Client: The target is a protein from the Terrabacteria group with a putative restriction endonuclease domain. The binder is a 68-residue minibinder.

Target sequence: MAQSALPHGLPTVEEYLEMEETATVRHEYVGGMIYAMVGATKRHNQIGLNIASRLLGAARGGPCRVYASDVKLRASDDAIYYPDVMVACEPEDDPLVEHKPCLVVEVASPSTESIDRREKMLAYRKTPTLQAYLIIAQDERRVERHWRDESGEWRQGEAVGEGFVPIPYPESGLPLAEIYEGL

Starting binder: MLSKEERKEIHRKFVEENKDDPMIRYVFVPPDGRVGVFLNSSFNEADKEKIKELKDEGTVINEDLDER

Co-folded model of the target and the binder:
């Protein structure tokens, strides 16, 4: 009874990471809760590729790395996600988990848009290095942008139709025409 | 946002698609429509308490409570 007498908590991040090494589907971790990721549509995938391709081209020769889909982001002590695209410009020693993104991009799913979006927004606002967070609509040409202003306060806005999304790195930004190219 | 009937269908599909996964003990679908799981390898008293909370909040979840 000795060691087993202590109450067990919900899974720790370490227990989640161990499970995730052999999982047949990917899972996100939030505060001891583990959520399975659903499959992406072709449209979802294409949007991610358009953005990643632009960002890779712009990051060439510089310090920033661009990752898509399969790289974990530890957004806080108790939140781990798989962003659709992320950019990190500071050194990172962990080969599997990124801790220091400057940009995170999520392609919205209609079925989980409202609550999942708020939970992730709150977690990302706690990520010290993050300068911008984008939510890309699938059903219309619309990008919701959250960013830190010069004072470090989070701001919110959107670009629609044929607009342009400012991003922290690379400074060239993202035209909506390129985000939705071929769609 | 999602109705209980929509969440029951999401739950049914996920359970059917993953019925052979030995790592999953429970599948739940909260009102936001995400698919959450409880794992066999880490299942404990805190998980049982969380399941009770989820049921009280109206989350769709399977009824199988394996005590091991």
């Amino acid at each position: 009874m000795a060691q087993s007498a202590l109450p067990h908590g919900l899974p720790t991040v370490e227990e989640y990471l161990e499970m995730e090494e052999t999982a047949t589907v990917r899972h996100e971790y939030v505060g001891g809760m583990i959520y399975a990721m659903v499959g992406a549509t072709k449209r979802h995938n294409q949007i991610g590729l358009n953005i990643a391709s632009r960002l890779l081209g712009a990051a060439r020769g510089g310090p920033c790395r661009v990752y898509a889909s399969d790289v974990k982001l530890r957004a806080s002590d108790d939140a781990i996600y798989y962003p659709d695209v992320m950019v990190a410009c500071e050194p990172e020693d962990d080969p599997l988990v990124e801790h220091k993104p400057c940009l995170v991009v999520e392609v919205a799913s209609p079925s989980t848009e409202s609550i999942d979006r708020r939970e992730k927004m709150l977690a990302y606002r706690k990520t010290p290095t993050l300068q911008a967070y984008l939510i890309i609509a699938q059903d219309e040409r619309r990008v919701e942008r959250h960013w830190r202003d010069e004072s470090g306060e989070w701001r919110q806005g959107e670009a629609v139709g044929e607009g342009f999304v400012p991003i922290p790195y690379p400074e060239s930004g993202l035209p909506l025409a390129e985000i939705y190219e071929g769609l | 946002m999602l109705s209980k009937e929509e969440r029951k269908e999401i739950h049914r599909k996920f359970v059917e698609e993953n019925k052979d996964d030995p790592m999953i003990r429970y599948v739940f679908v909260p009102p936001d429509g995400r698919v959450g799981v409880f794992l066999n390898s880490s299942f404990n008293e805190a998980d049982k308490e969380k399941i009770k909370e989820l049921k009280d909040e109206g989350t769709v979840i399977n009824e199988d409570l394996d005590e091991r």

Which site are we discussing?

Consultant: A surface that includes the target's H8 to P11 loop, its M33 to A36 strand, and helical residues such as M19, I115 and E119. All structures and binding effects here come from computation, not experiment. The template is the best design so far, initially the starting binder, which has no reliable modelled position on the target.

Client: Binder loop residue D32 therefore has no dependable contacts. Does D32->W compromise predicted recognition?

Consultant: Yes, it does. The tryptophan variant has no settled pose either, so contacts cannot explain the loss.

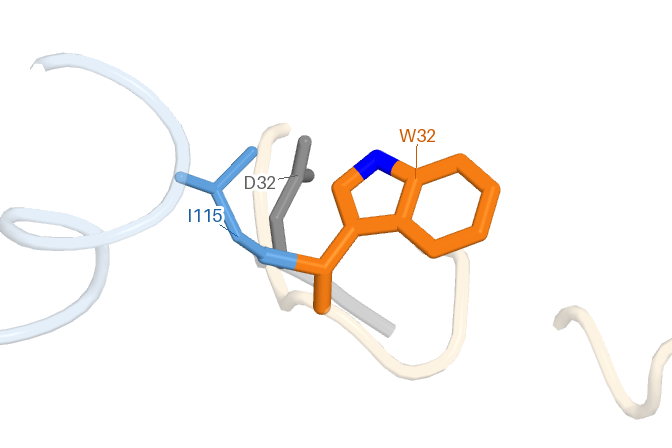
D32->W near target I115, with the old side chain gray, the new one orange and target residues blue. Only one of the repeated predictions is pictured each time, with dashes for its possible hydrogen bonds; a bond that most other predictions lack is treated as absent in the text.

Client: F28, in the binder's first strand, also has no established partner. Is the F28->M variant modelled as tighter or looser?

Consultant: Looser. Methionine trades a rigid ring for a flexible chain, and the binder's placement stays uncertain.

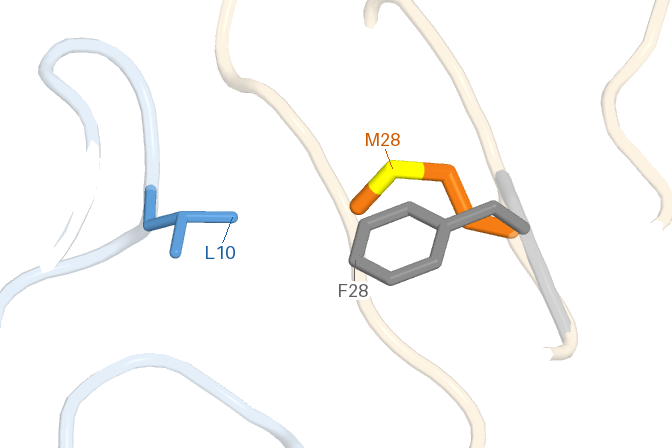
F28->M near target L10, with the old binder superimposed on the new pose.

Client: How does F28->V, at the same position, compare with the template in predicted affinity?

Consultant: It falls short, again without a trustworthy pose. Both replacements remove the aromatic ring, which may matter for the fold or the interface.

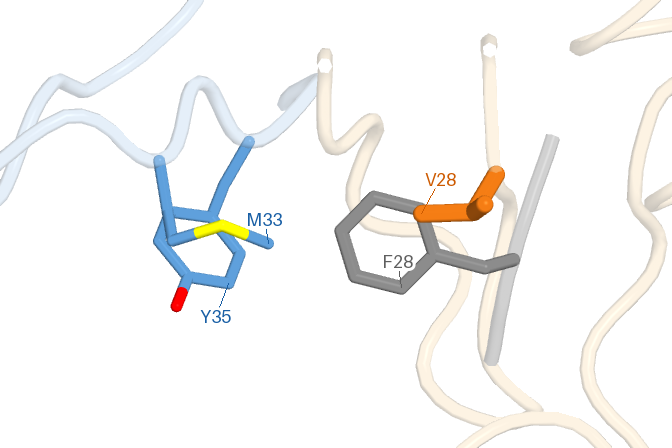
F28->V beside target M33 and Y35.

Client: A46 sits in the binder's second helix, with no known contacts. Does A46->L compromise recognition?

Consultant: No, predicted recognition is about the same, and the template stays. The larger hydrophobic side chain brings no definite pose.

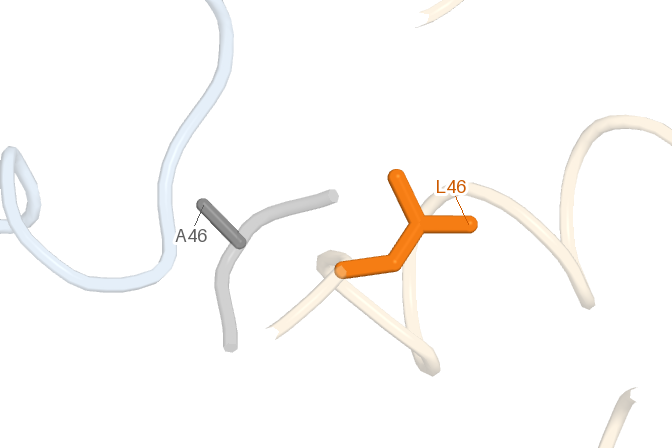
A46->L, with the old binder superimposed on the new pose and no target residue near enough to draw.

Client: L54, in that helix, likewise lacks a defined partner. Is L54->Y tighter or looser?

Consultant: Looser, the prediction says. Tyrosine is bulkier and more polar, but with the docking unresolved the cause is unclear.

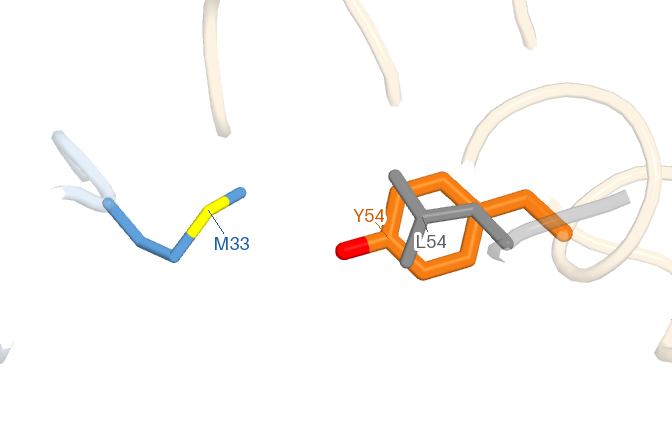
L54->Y near target M33.

Client: How does A46->E with K50->M compare? Neither of these binder helix residues has reliable contacts.

Consultant: Its computed affinity falls short of the template's. The pair makes the helix more negative, but no clear pose emerges and neither mutation can be blamed individually.

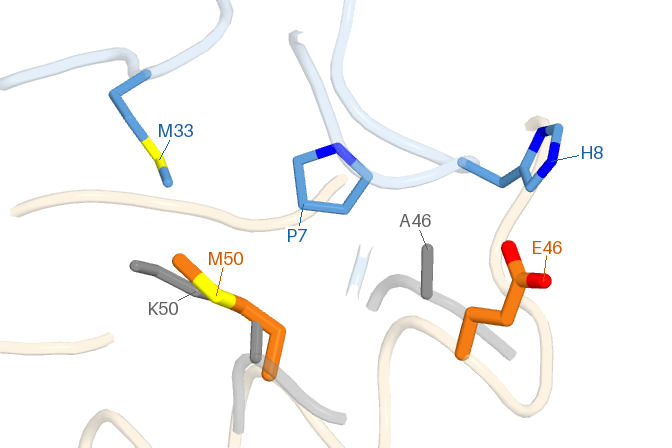
A46->E and K50->M near target P7, H8 and M33, with the old binder superimposed on the new pose.

Client: Back at binder D32, with no assigned partner, does D32->M compromise recognition?

Consultant: Yes, in the model, and placement remains doubtful. Methionine and tryptophan both remove a small charged residue that may suit this loop.

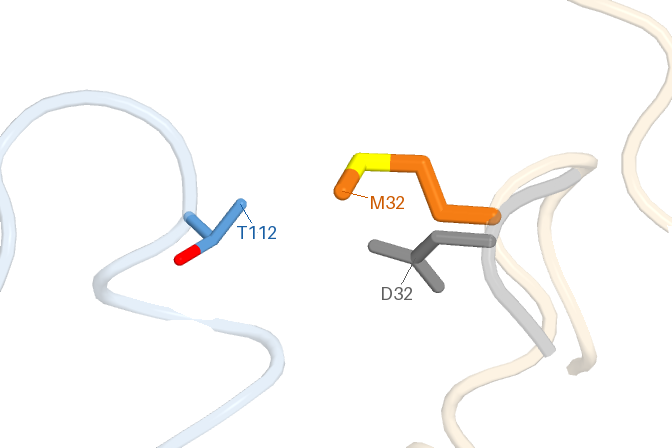
D32->M near target T112, with the old binder superimposed on the new pose.

Client: Binder loop residue R34 has no firm contacts either. Is R34->K tighter or looser?

Consultant: It is predicted to be looser, with no dependable pose. Lysine keeps the charge, so arginine's broad, hydrogen-bonding guanidinium group may be what matters.

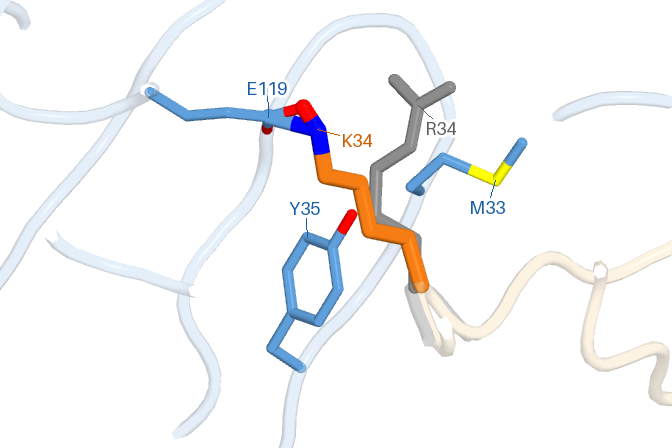
R34->K near target M33, Y35 and E119, with the old binder superimposed on the new pose.

Client: S42 is another binder loop residue without established contacts. How does S42->I compare?

Consultant: It far outperforms the template in predicted affinity and becomes the new template. The binder now has a credible pose, with I42 against target P11 and M19. Replacing a small polar side chain with a branched hydrocarbon probably covers this nonpolar patch and anchors the binder.

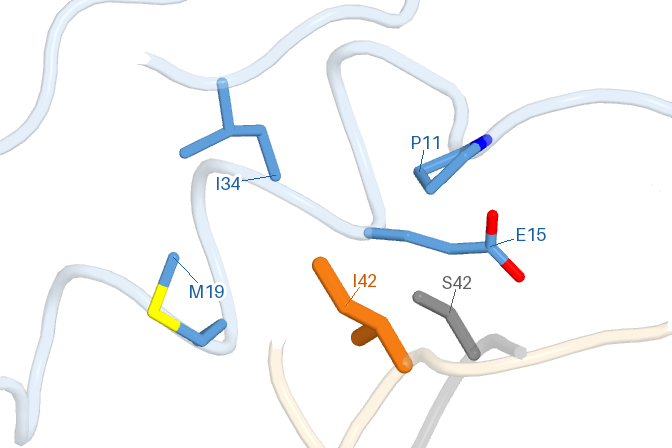
S42->I among target P11, E15, M19 and I34.

Client: H11, in the binder's first helix, makes no consistent target contact, while D47, in its second, rests on target P11. Does H11->Q with D47->S compromise recognition?

Consultant: No, predicted recognition improves greatly, and both mutations join the template. Binder Q11 still has no steady partner, and S47 only grazes target L10. Removing a carboxylate from beside a nonpolar loop may help, or glutamine may suit the binder's own helix. The contacts do not settle it, and neither mutation is tested alone.

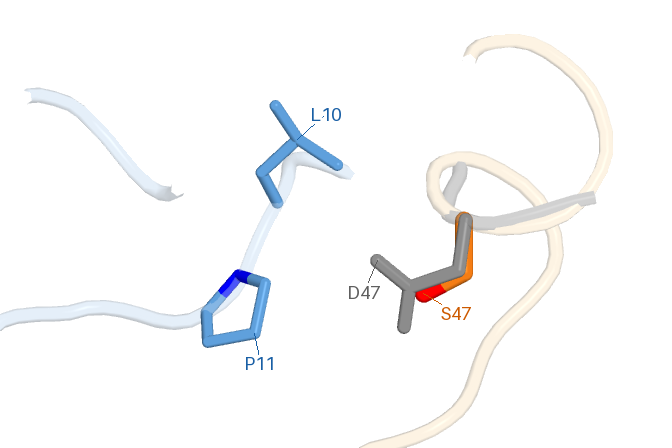
D47->S beside target L10 and P11.

Client: V37, in the binder's second strand, packs against target I34 and shares a backbone hydrogen bond with it. Is V37->N tighter or looser?

Consultant: Looser, as modelled. Asparagine keeps the backbone bond, and touches and hydrogen-bonds to target H27, but loses the packing against target I34. The new polar bond apparently cannot repay the loss of a hydrophobic, strand-favoring valine.

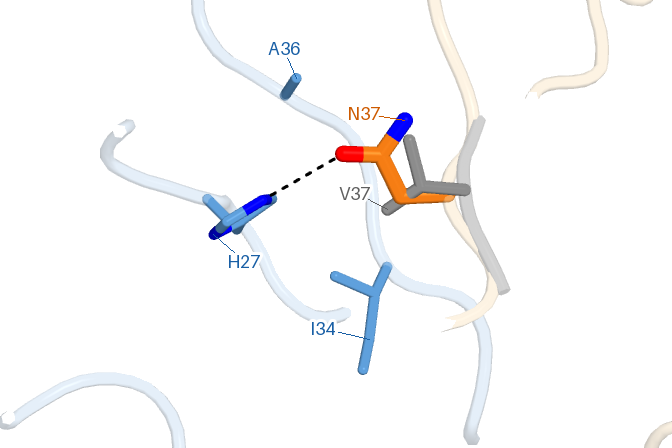
V37->N beside target H27, I34 and A36.

Client: In this template, binder A46 lies against target G9 and L10. How does A46->E alone compare?

Consultant: Its expected affinity falls far short. Glutamate still touches target G9 but loses L10. A charged group is probably costly to hold so close to this nonpolar loop.

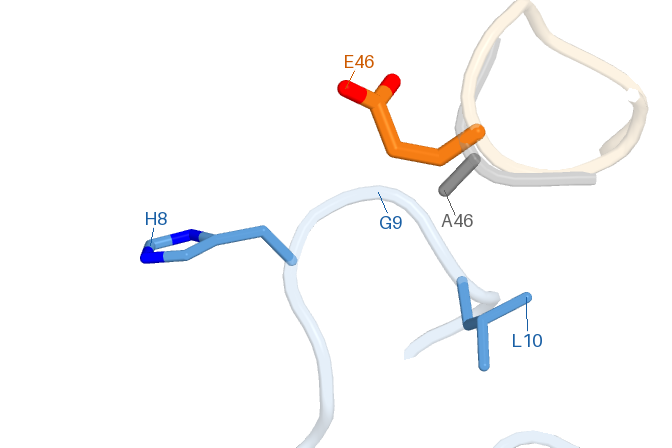
A46->E beside target H8, G9 and L10.

Client: Binder loop residue V35 forms a backbone hydrogen bond with target A36. Does V35->L compromise recognition?

Consultant: Yes, severely, according to the prediction. The bond survives, so contacts do not explain the drop. Valine's branching close to the backbone may support the local shape better than leucine does.

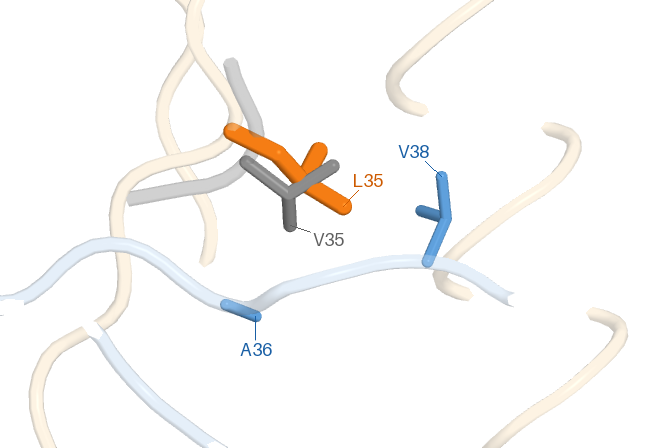
V35->L near target A36 and V38.

Client: Returning to binder A46, against target G9 and L10, is A46->Q tighter or looser?

Consultant: It is computed to be looser, though by less than A46->E. Glutamine also keeps target G9 and loses L10. That suggests a long polar side chain fits poorly and charge adds to the penalty. Size alone may not be the issue, since leucine makes little difference in the starting binder, although that pose is uncertain.

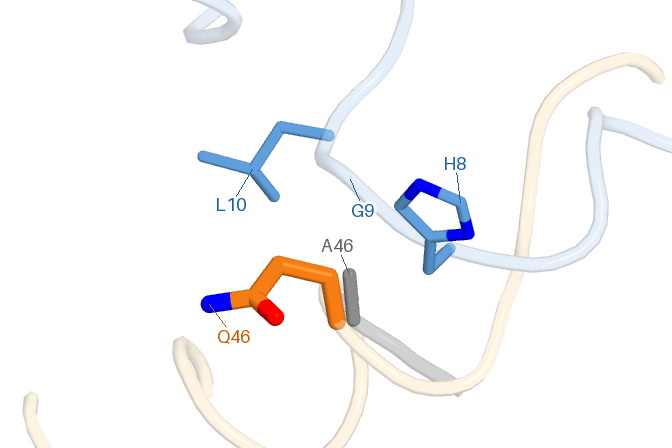
A46->Q beside target H8, G9 and L10.

Client: Binder F28 now packs against target M33 and Y35, and binder V35 has its backbone bond to target A36. How does F28->Y with V35->A compare?

Consultant: It falls far short in predicted affinity, and the binder no longer has a reliable pose. The added hydroxyl may disturb nonpolar packing, or alanine may support the backbone poorly. This variant cannot separate the two.

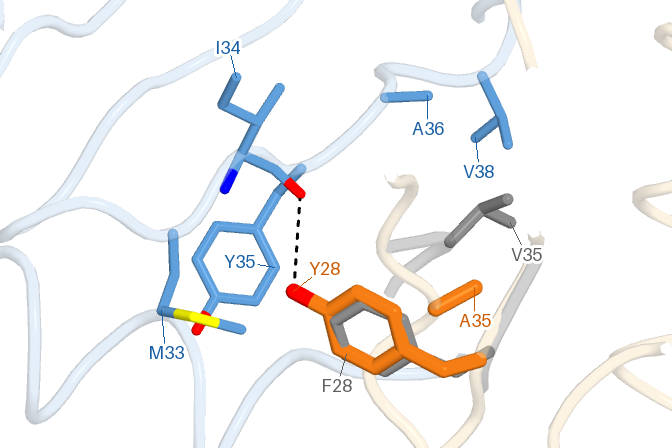
F28->Y and V35->A near target M33, I34, Y35, A36 and V38.

Client: Which design is best overall?

Consultant: The one carrying S42->I, H11->Q and D47->S. It is predicted to bind far better than the start, with a confidently modelled interface.

Final binder: MLSKEERKEIQRKFVEENKDDPMIRYVFVPPDGRVGVFLNSIFNEASKEKIKELKDEGTVINEDLDER

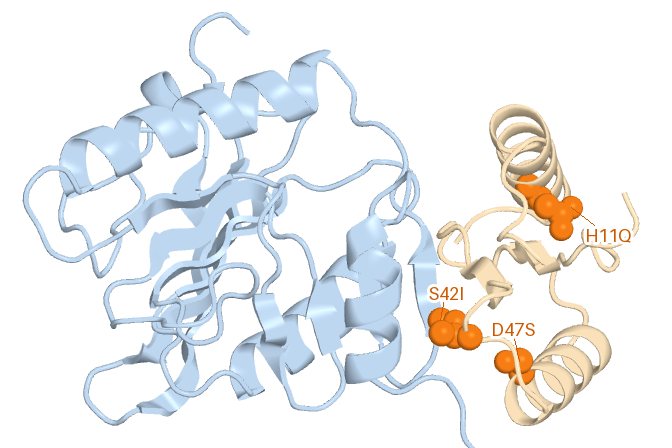
The final complex, with the target pale blue, the binder pale orange and side chains that differ from the start as orange spheres.

Client: What does this target want from a binder?

Consultant: The predictions favor backbone pairing with its exposed strand, flanked by hydrophobic packing. Binder V35 and V37 hydrogen-bond to the backbone of target A36 and I34 respectively, and valine is preferred to the alternatives tried. Binder F28 lays its ring against target M33 and Y35. Binder I42 supplies a branched hydrophobic side chain at target P11, while binder L39 covers target M19 in the final model.

Beside target G9 and L10, they favor alanine at binder position 46, with serine at 47 supported only together with Q11. At binder 34 they favor arginine, which packs against target Y35 and forms a salt bridge with target E119. Binder D32, next to target I115, is best retained, though its replacements, like R34->K, are tested only without a reliable pose.

They disfavor long polar or acidic side chains at binder 46, dropping the ring at 28, and giving up hydrophobic packing at 37 for a side-chain hydrogen bond.